Target, the bacterial chemotaxis protein CheW: MSAPTTSRTTQLATFWLDGDLYGVEVAHVQEVLRAQKLTRVPLAPPAVAGLINLRGQVVTAIELRERLGRPARPAGADSVVIVVRMHGEAVSFLVDGIADVVHVDAVDFEQPPDTLDGRARELIRGAYKLDGRLLLALDVARAVAA

Starting design, a 76-residue minibinder: QLLSVAEFVALLAAVLSRFYRDPEAQEEIERAIEEVFRILDPNGSGKPEFSEENLERGLRSENAFVREFFRELRRQ

Co-folded model of the target and the binder:
Amino acid sequence: MSAPTTSRTTQLATFWLDGDLYGVEVAHVQEVLRAQKLTRVPLAPPAVAGLINLRGQVVTAIELRERLGRPARPAGADSVVIVVRMHGEAVSFLVDGIADVVHVDAVDFEQPPDTLDGRARELIRGAYKLDGRLLLALDVARAVAA
Amino acid sequence: QLLSVAEFVALLAAVLSRFYRDPEAQEEIERAIEEVFRILDPNGSGKPEFSEENLERGLRSENAFVREFFRELRRQ
């Protein structure tokens, strides 16, 4: 494999939120964990679920359903933690569950669906069509910003 | 200077990481956070205030994490 030859494929770590499929670039993913104990932060906005202590590193946990304006997870439903790293800092996303790692091709990239509301549209860079469903590419930097 | 909520929470997490290395220290962390907010919102209004009086109170806390957090907050 030649380093100068451009691969048009990108690997996305994919996950479910409210029945829809989302993805982030695998290069940003530090690790995936089962549900963690959360420490509540008073007066934090609803999208900040709390803090997680990961082996002595305290990181923010963002509830992506809330960040995207989706309904809360059903009572008793477990979440999965995706730890992402941006510019040397770690933050975590709470999601409904993990799906496959997916290879996507730049030629299949489309604008975000018109049906997304304004909050979600700001956080989705675009979409890929996969097997009769959309894979929504999350803008990680915007998702972690307040 | 005003921090965004995201910046405030990130600072809180960073300083907590320096003081609470035990993965099981959740109750201690909760109490430390409660003290920070008690100092910043002494009237329970739901709006933290970054007055010099509140910052000075934080710098004199008996909790070493709280003192360091307010030291860092003042630098902002």

The site spans target strand residues including Asn53, Val58 and Thr60, the loop from Thr39 to Pro45, and the chain's end at Ala146. The binder's first helix lies against the strand residues and reaches Pro45 and Ala146, while its second follows the loop. All structures and effects on binding here are computed from modelled interfaces, not measured. Each round edits the parent, meaning the best design so far.

## Round 1: positions 6, 26 and 37

Changing alanine 6 to methionine, glutamine 26 to asparagine and phenylalanine 37 to isoleucine is predicted to strengthen binding. In the first helix, Ala6 reached only target Ala146, whereas Met6 also lies against Pro45, Val48 and Ala145. In the second, Asn26 loses glutamine's hydrogen bond to the target Leu38 backbone, and Ile37 keeps target Pro42 and Leu43 but gives up Val41. A flexible methionine filling a nonpolar patch is the likeliest benefit, though it is not isolated. All three edits carry forward.

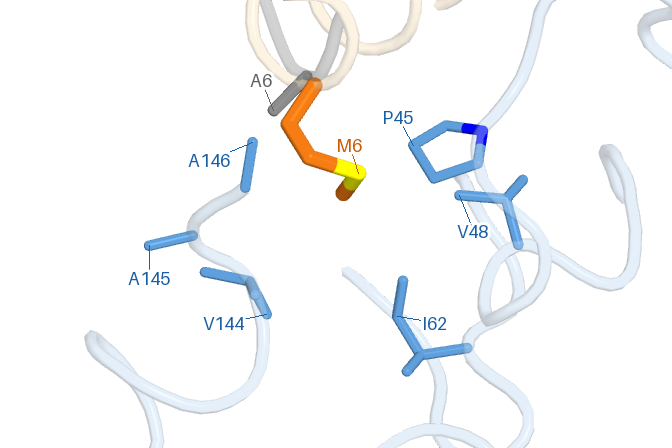
Binder alanine 6 to methionine near target Pro45, Val48 and Ala146, with the old side chain gray, the new one orange and target residues blue. In every panel, a dashed line is a polar contact in that particular model; a bond that most other predictions lack is treated as absent in the text.

## Round 2: positions 6, 13 and 25

With methionine 6 to proline, alanine 13 to leucine and alanine 25 to leucine, predicted affinity is far lower. No reliable bound arrangement emerges. Proline may distort the first helix, and leucine may crowd target Val58 where Ala13 fitted. The parent stays.

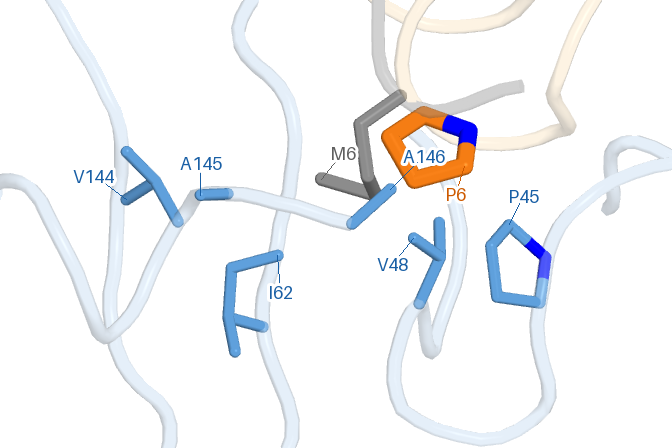
Binder methionine 6 to proline, laid onto the parent's pose, near target Pro45, Val48 and Ile62.

## Round 3: positions 6, 17, 26 and 37

Methionine 6 to alanine, serine 17 to glycine, asparagine 26 to serine and isoleucine 37 to phenylalanine give a much poorer predicted binder. The model cannot place it with confidence. Ala6 and Phe37 were present at the start, so suspicion falls more on Gly17, which lacks the hydroxyl to bond with the target Val58 backbone. None is kept.

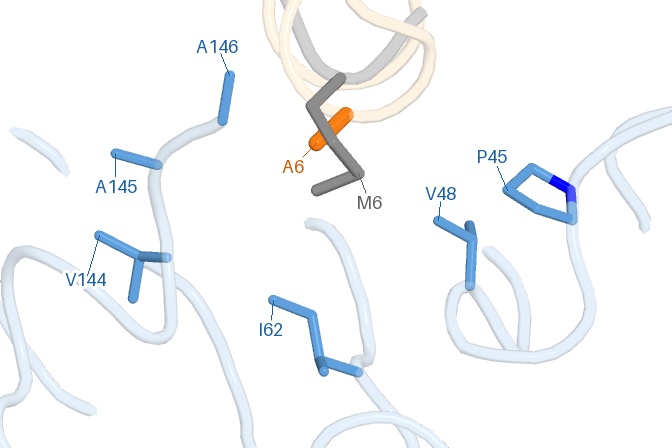
Binder methionine 6 to alanine beside target Val48, Ile62 and Ala146.

## Round 4: positions 14, 30 and 48

The variant with alanine 14 to arginine, glutamate 30 to leucine and proline 48 to isoleucine is expected to be a stronger binder. Ala14 had no lasting contact, but Arg14 extends from the first helix to form a salt bridge with target Glu89. Leu30, in the second helix, rests on target Thr39 and Arg40, where glutamate only grazed Thr39. Loop residue Ile48 largely loses proline's contact with target Leu43. The charge pair or the added packing could explain the gain, and this becomes the parent.

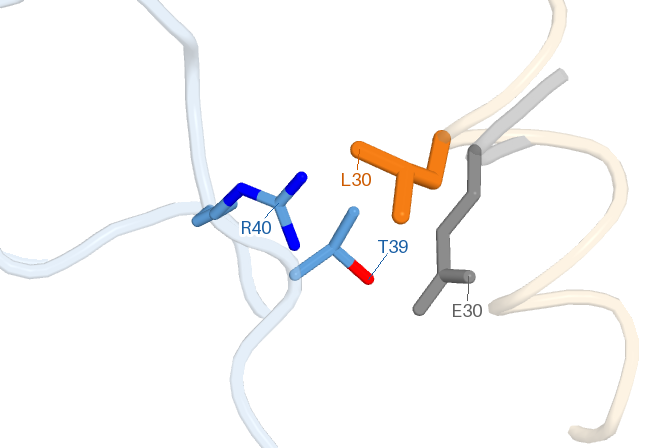
Binder glutamate 30 to leucine next to target Thr39 and Arg40.

## Round 5: position 22

Aspartate 22 to serine leaves predicted affinity about the same. This loop residue hydrogen-bonds to target Asn53 through its backbone in both versions, which probably explains why the side chain matters little. The parent keeps aspartate.

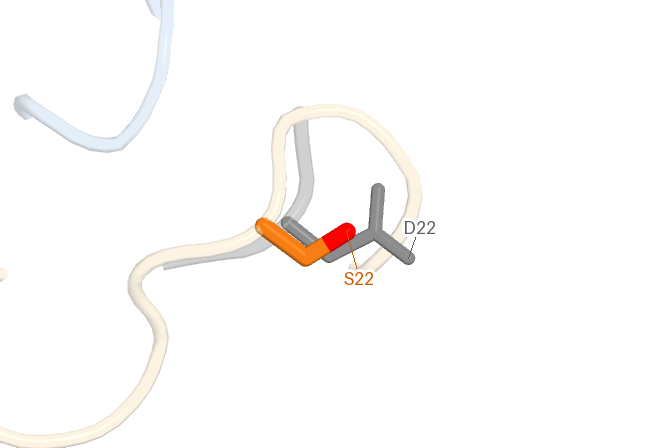
Binder aspartate 22 to serine, with no target residue near enough to draw.

## Round 6: position 13

Alanine 13 to arginine is predicted to weaken binding sharply. Ala13 sits against target Val58 and Val59, and with arginine no dependable complex is found. A long, charged side chain probably cannot fit where the helix meets these nonpolar strand residues. Alanine stays.

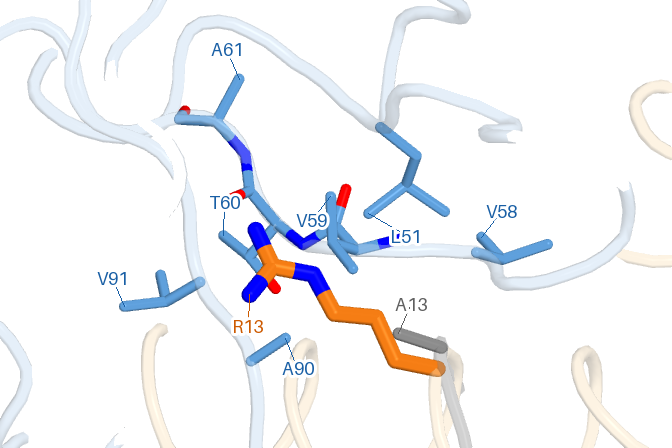
Binder alanine 13 to arginine, laid onto the parent's pose, near target Val58, Val59 and Thr60.

## Round 7: position 9

Valine 9 to alanine makes a poorer predicted binder. From the first helix, Val9 pressed on target Thr60, while Ala9 only brushes Val48, Leu51 and Thr60. Contacts appear elsewhere, but apparently do not make up for an underfilled, mostly hydrophobic space. Valine is retained.

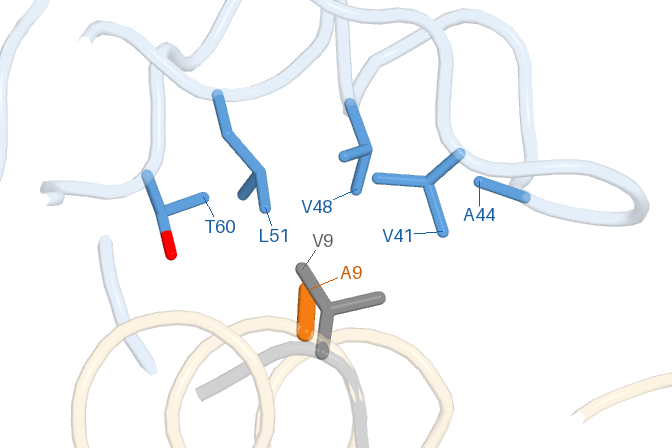
Binder valine 9 to alanine among target Val48, Leu51 and Thr60.

## Round 8: positions 10, 12 and 33

Predicted affinity is much lower after alanine 10 to serine, leucine 12 to aspartate and isoleucine 33 to histidine. The binder's placement becomes uncertain. In the parent, Ala10 skims target Thr60, Leu12 skims target Val41, and Ile33 leans on that same valine. Polar replacements may be costly to bury here or may unsettle the binder's fold. All are dropped.

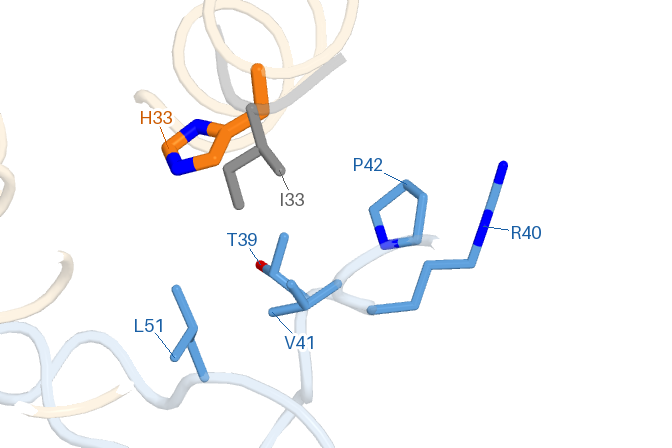
Binder isoleucine 33 to histidine, laid onto the parent's pose, beside target Val41 and Pro42.

## Round 9: position 9

Valine 9 to isoleucine yields a better predicted binder. Valine's main partner was target Thr60, and the slightly longer isoleucine settles against Ala44 and Val48. With alanine, valine and isoleucine each compared through single edits, the trend suggests that filling this hydrophobic space helps. Ile9 joins the parent.

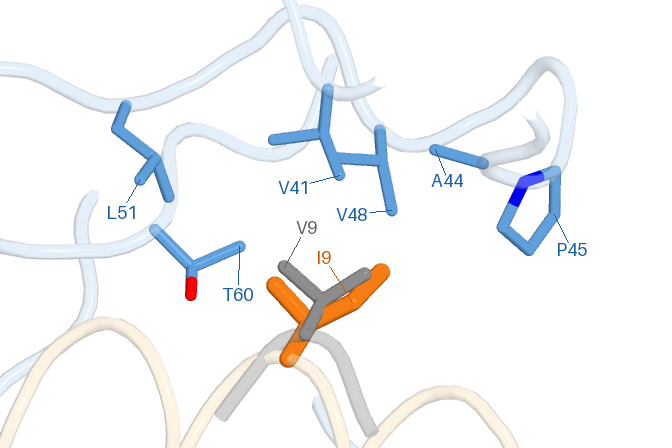
Binder valine 9 to isoleucine among target Ala44, Val48 and Thr60.

## Round 10: positions 6, 14 and 34

Together, methionine 6 to tyrosine, arginine 14 to asparagine and glutamate 34 to methionine are predicted to weaken binding greatly. Tyr6 covers much of methionine's patch, trading target Ile62 for Pro45. Asn14 loses the salt bridge to target Glu89, and Met34, in the second helix, loses the one to target Arg40. Removing this charge pairing is a plausible cause, though tyrosine's bulk may contribute. The parent stands.

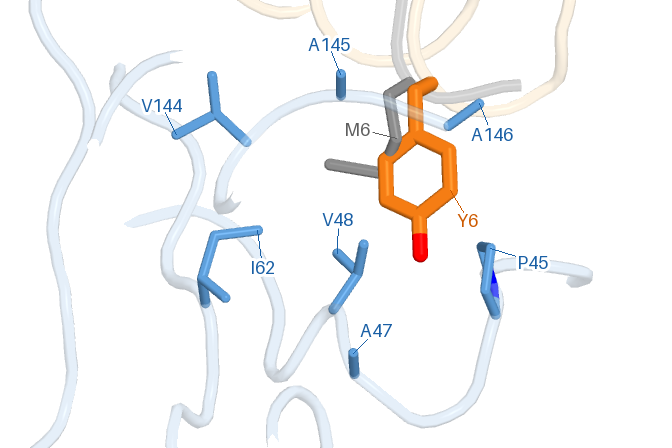
Binder methionine 6 to tyrosine near target Pro45, Val48 and Ile62.

## Round 11: positions 16, 21 and 30

Leucine 16 to isoleucine, arginine 21 to lysine and leucine 30 to valine produce what is expected to be a far weaker binder. Ile16 still meets target Val58, Lys21 loses faint contacts with target Arg55 and Gly56, and Val30 scarcely reaches target Thr39 and Arg40. Binder Asp22 also loses its bond to target Asn53. Branching close to the backbone suits helices less well than leucine does and may shift the fit, but the cause is unresolved. The edits are discarded.

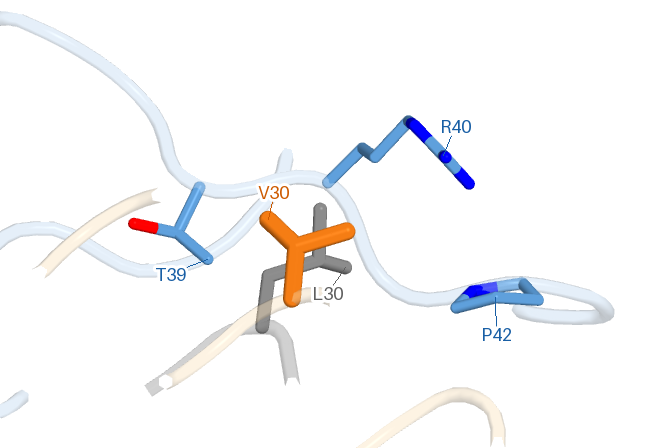
Binder leucine 30 to valine beside target Thr39, Arg40 and Pro42.

## Round 12: positions 13, 20 and 22

Alanine 13 to aspartate, tyrosine 20 to phenylalanine and aspartate 22 to proline leave predicted affinity far lower. No convincing pose remains. Asp13 would put a charge against target Val58, and Pro22 could disturb the backbone bond to target Asn53. Tyr20 had only glancing contact with target Asn53 and Gly56. The parent is unchanged.

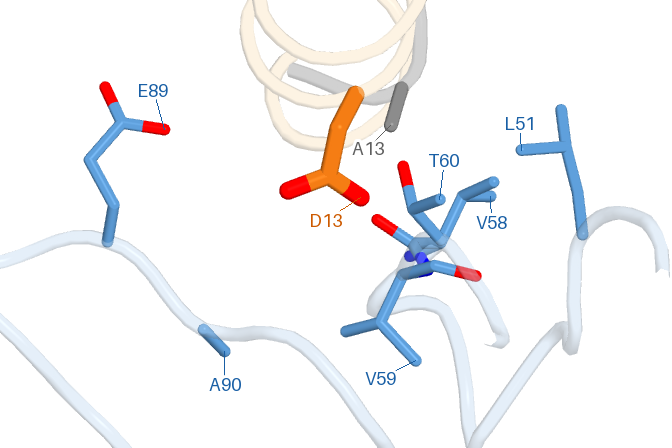
Binder alanine 13 to aspartate, laid onto the parent's pose, near target Val58, Val59 and Glu89.

## Round 13: position 33

Isoleucine 33 to valine has little effect on predicted binding. The shorter side chain lets go of target Pro42 but holds Val41, suggesting that Val41 is the more important partner. Isoleucine remains in the parent.

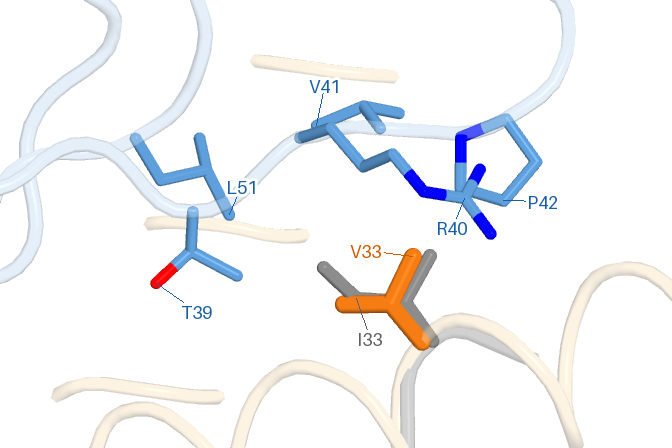
Binder isoleucine 33 to valine next to target Val41 and Pro42.

## Round 14: positions 6, 17 and 37

A much poorer predicted binder results from methionine 6 to leucine, serine 17 to leucine and isoleucine 37 to valine. Its position on the target is unresolved. Leu17 cannot supply serine's bond to the target Val58 backbone, and the other edits may loosen packing at target Val48 and Leu43. Nothing carries forward.

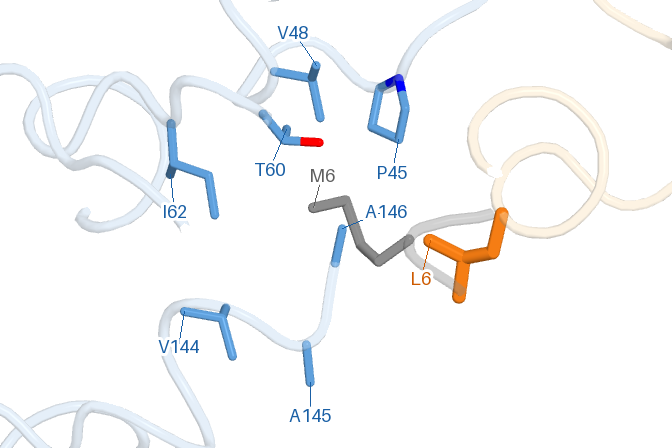
Binder methionine 6 to leucine near target Val48, Ile62 and Ala146.

## Round 15: positions 12, 17 and 30

With leucine 12 to alanine, serine 17 to threonine and leucine 30 to tryptophan, the design is expected to be a much weaker binder. No trustworthy interface is modelled. Threonine keeps a hydroxyl, but its methyl may crowd target Val58. Ala12 could equally leave a cavity, or Trp30 prove too bulky beside target Thr39. The parent holds.

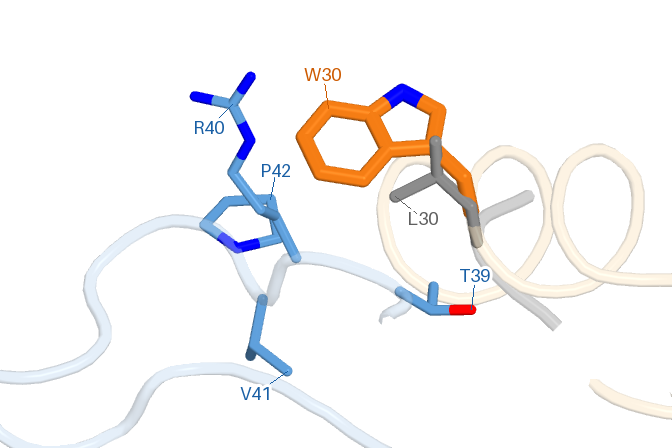
Binder leucine 30 to tryptophan, with target Thr39, Arg40 and Val41.

## Round 16: positions 12, 33, 43 and 69

Leucine 12 to methionine, isoleucine 33 to valine, asparagine 43 to glutamate and phenylalanine 69 to leucine are predicted to strengthen binding. Met12 makes firm contact with target Val41, which leucine only grazed, and Val33 stays on it too. Binder residues 43 and 69 have no consistent target contact before or after. Since Val33 alone changed little, methionine's reach is the most direct explanation, although indirect effects remain possible. All four are adopted.

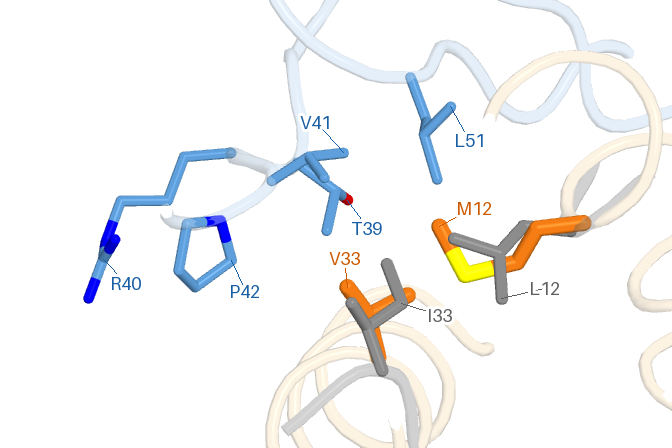
Binder isoleucine 33 to valine and leucine 12 to methionine around target Val41, Pro42 and Leu51.

## Round 17: positions 6, 17 and 69

Predicted affinity is far lower with methionine 6 to alanine, serine 17 to isoleucine and leucine 69 to phenylalanine. The model finds no secure docking. Ala6 gives up methionine's reach across target Pro45, Val48 and Ile62, while Ile17 cannot replace serine's hydrogen bond. Either seems likelier to matter than residue 69, which lies off the interface. The parent is kept.

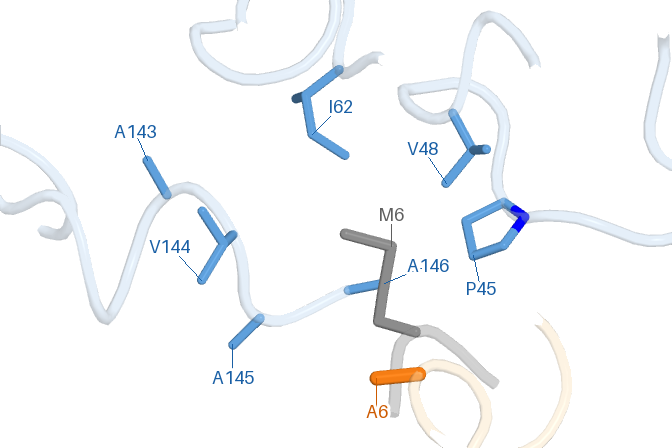
Binder methionine 6 to alanine facing target Pro45, Val48 and Ile62.

## Round 18: positions 3, 22 and 30

Leucine 3 to methionine, aspartate 22 to serine and leucine 30 to glutamate give a comparable predicted binder. Residue 3 stays clear of the target, Ser22 preserves the backbone bond to target Asn53, and Glu30 rests on target Thr39 as leucine did. Binder Glu34 loses its salt bridge to target Arg40, so neither that bridge nor Leu30 appears essential here. The parent is not replaced.

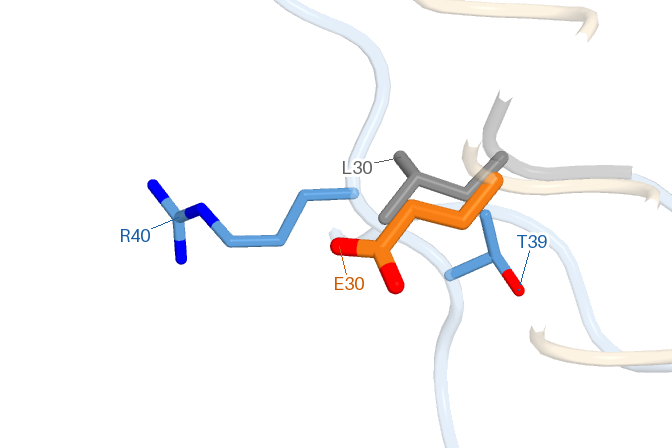
Binder leucine 30 to glutamate alongside target Thr39 and Arg40.

## The design and its target

The best design comes from round 16. It has a confidently modelled interface and is a far better predicted binder than the start.

Final sequence: QLLSVMEFIALMARVLSRFYRDPEANEEILRAVEEVIRILDPEGSGKIEFSEENLERGLRSENAFVRELFRELRRQ

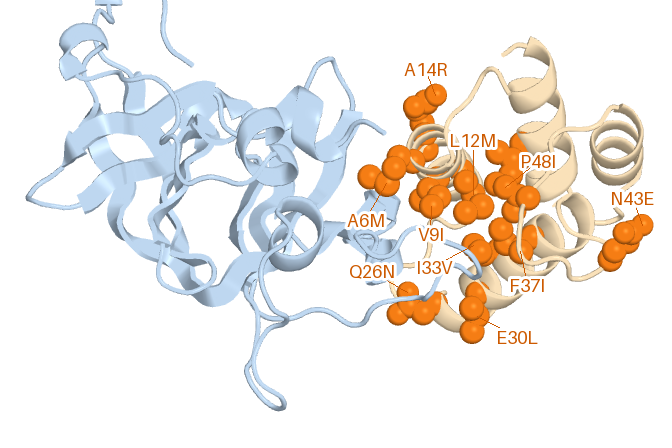
The whole final complex, with the target pale blue, the binder pale orange and side chains that differ from the start as orange spheres.

The predictions favor a first helix whose nonpolar side chains match the space available. Single edits give the clearest evidence: binder position 9 prefers isoleucine against target Ala44 and Val48, and position 13 prefers alanine to arginine against Val58 and Val59. Grouped edits support methionine at 6 across target Pro45, Val48, Ile62 and Ala146, and methionine at 12 on target Val41. Leu16 adds packing on target Val58, and modest hydrophobic residues at 33 and 37 cover the target's Val41 to Leu43 loop.

Among polar contacts, the predictions favor Arg14 opposite target Glu89 and Ser17 bonded to the target Val58 backbone, though neither was changed alone. Position 22 accepts aspartate or serine, and position 30 leucine or glutamate. The predictions argue against bulk or charge at 13 and a smaller residue at 9. More tentatively, they also argue against replacing Ser17, putting proline at 6 or 22, and placing polar side chains against target Val41.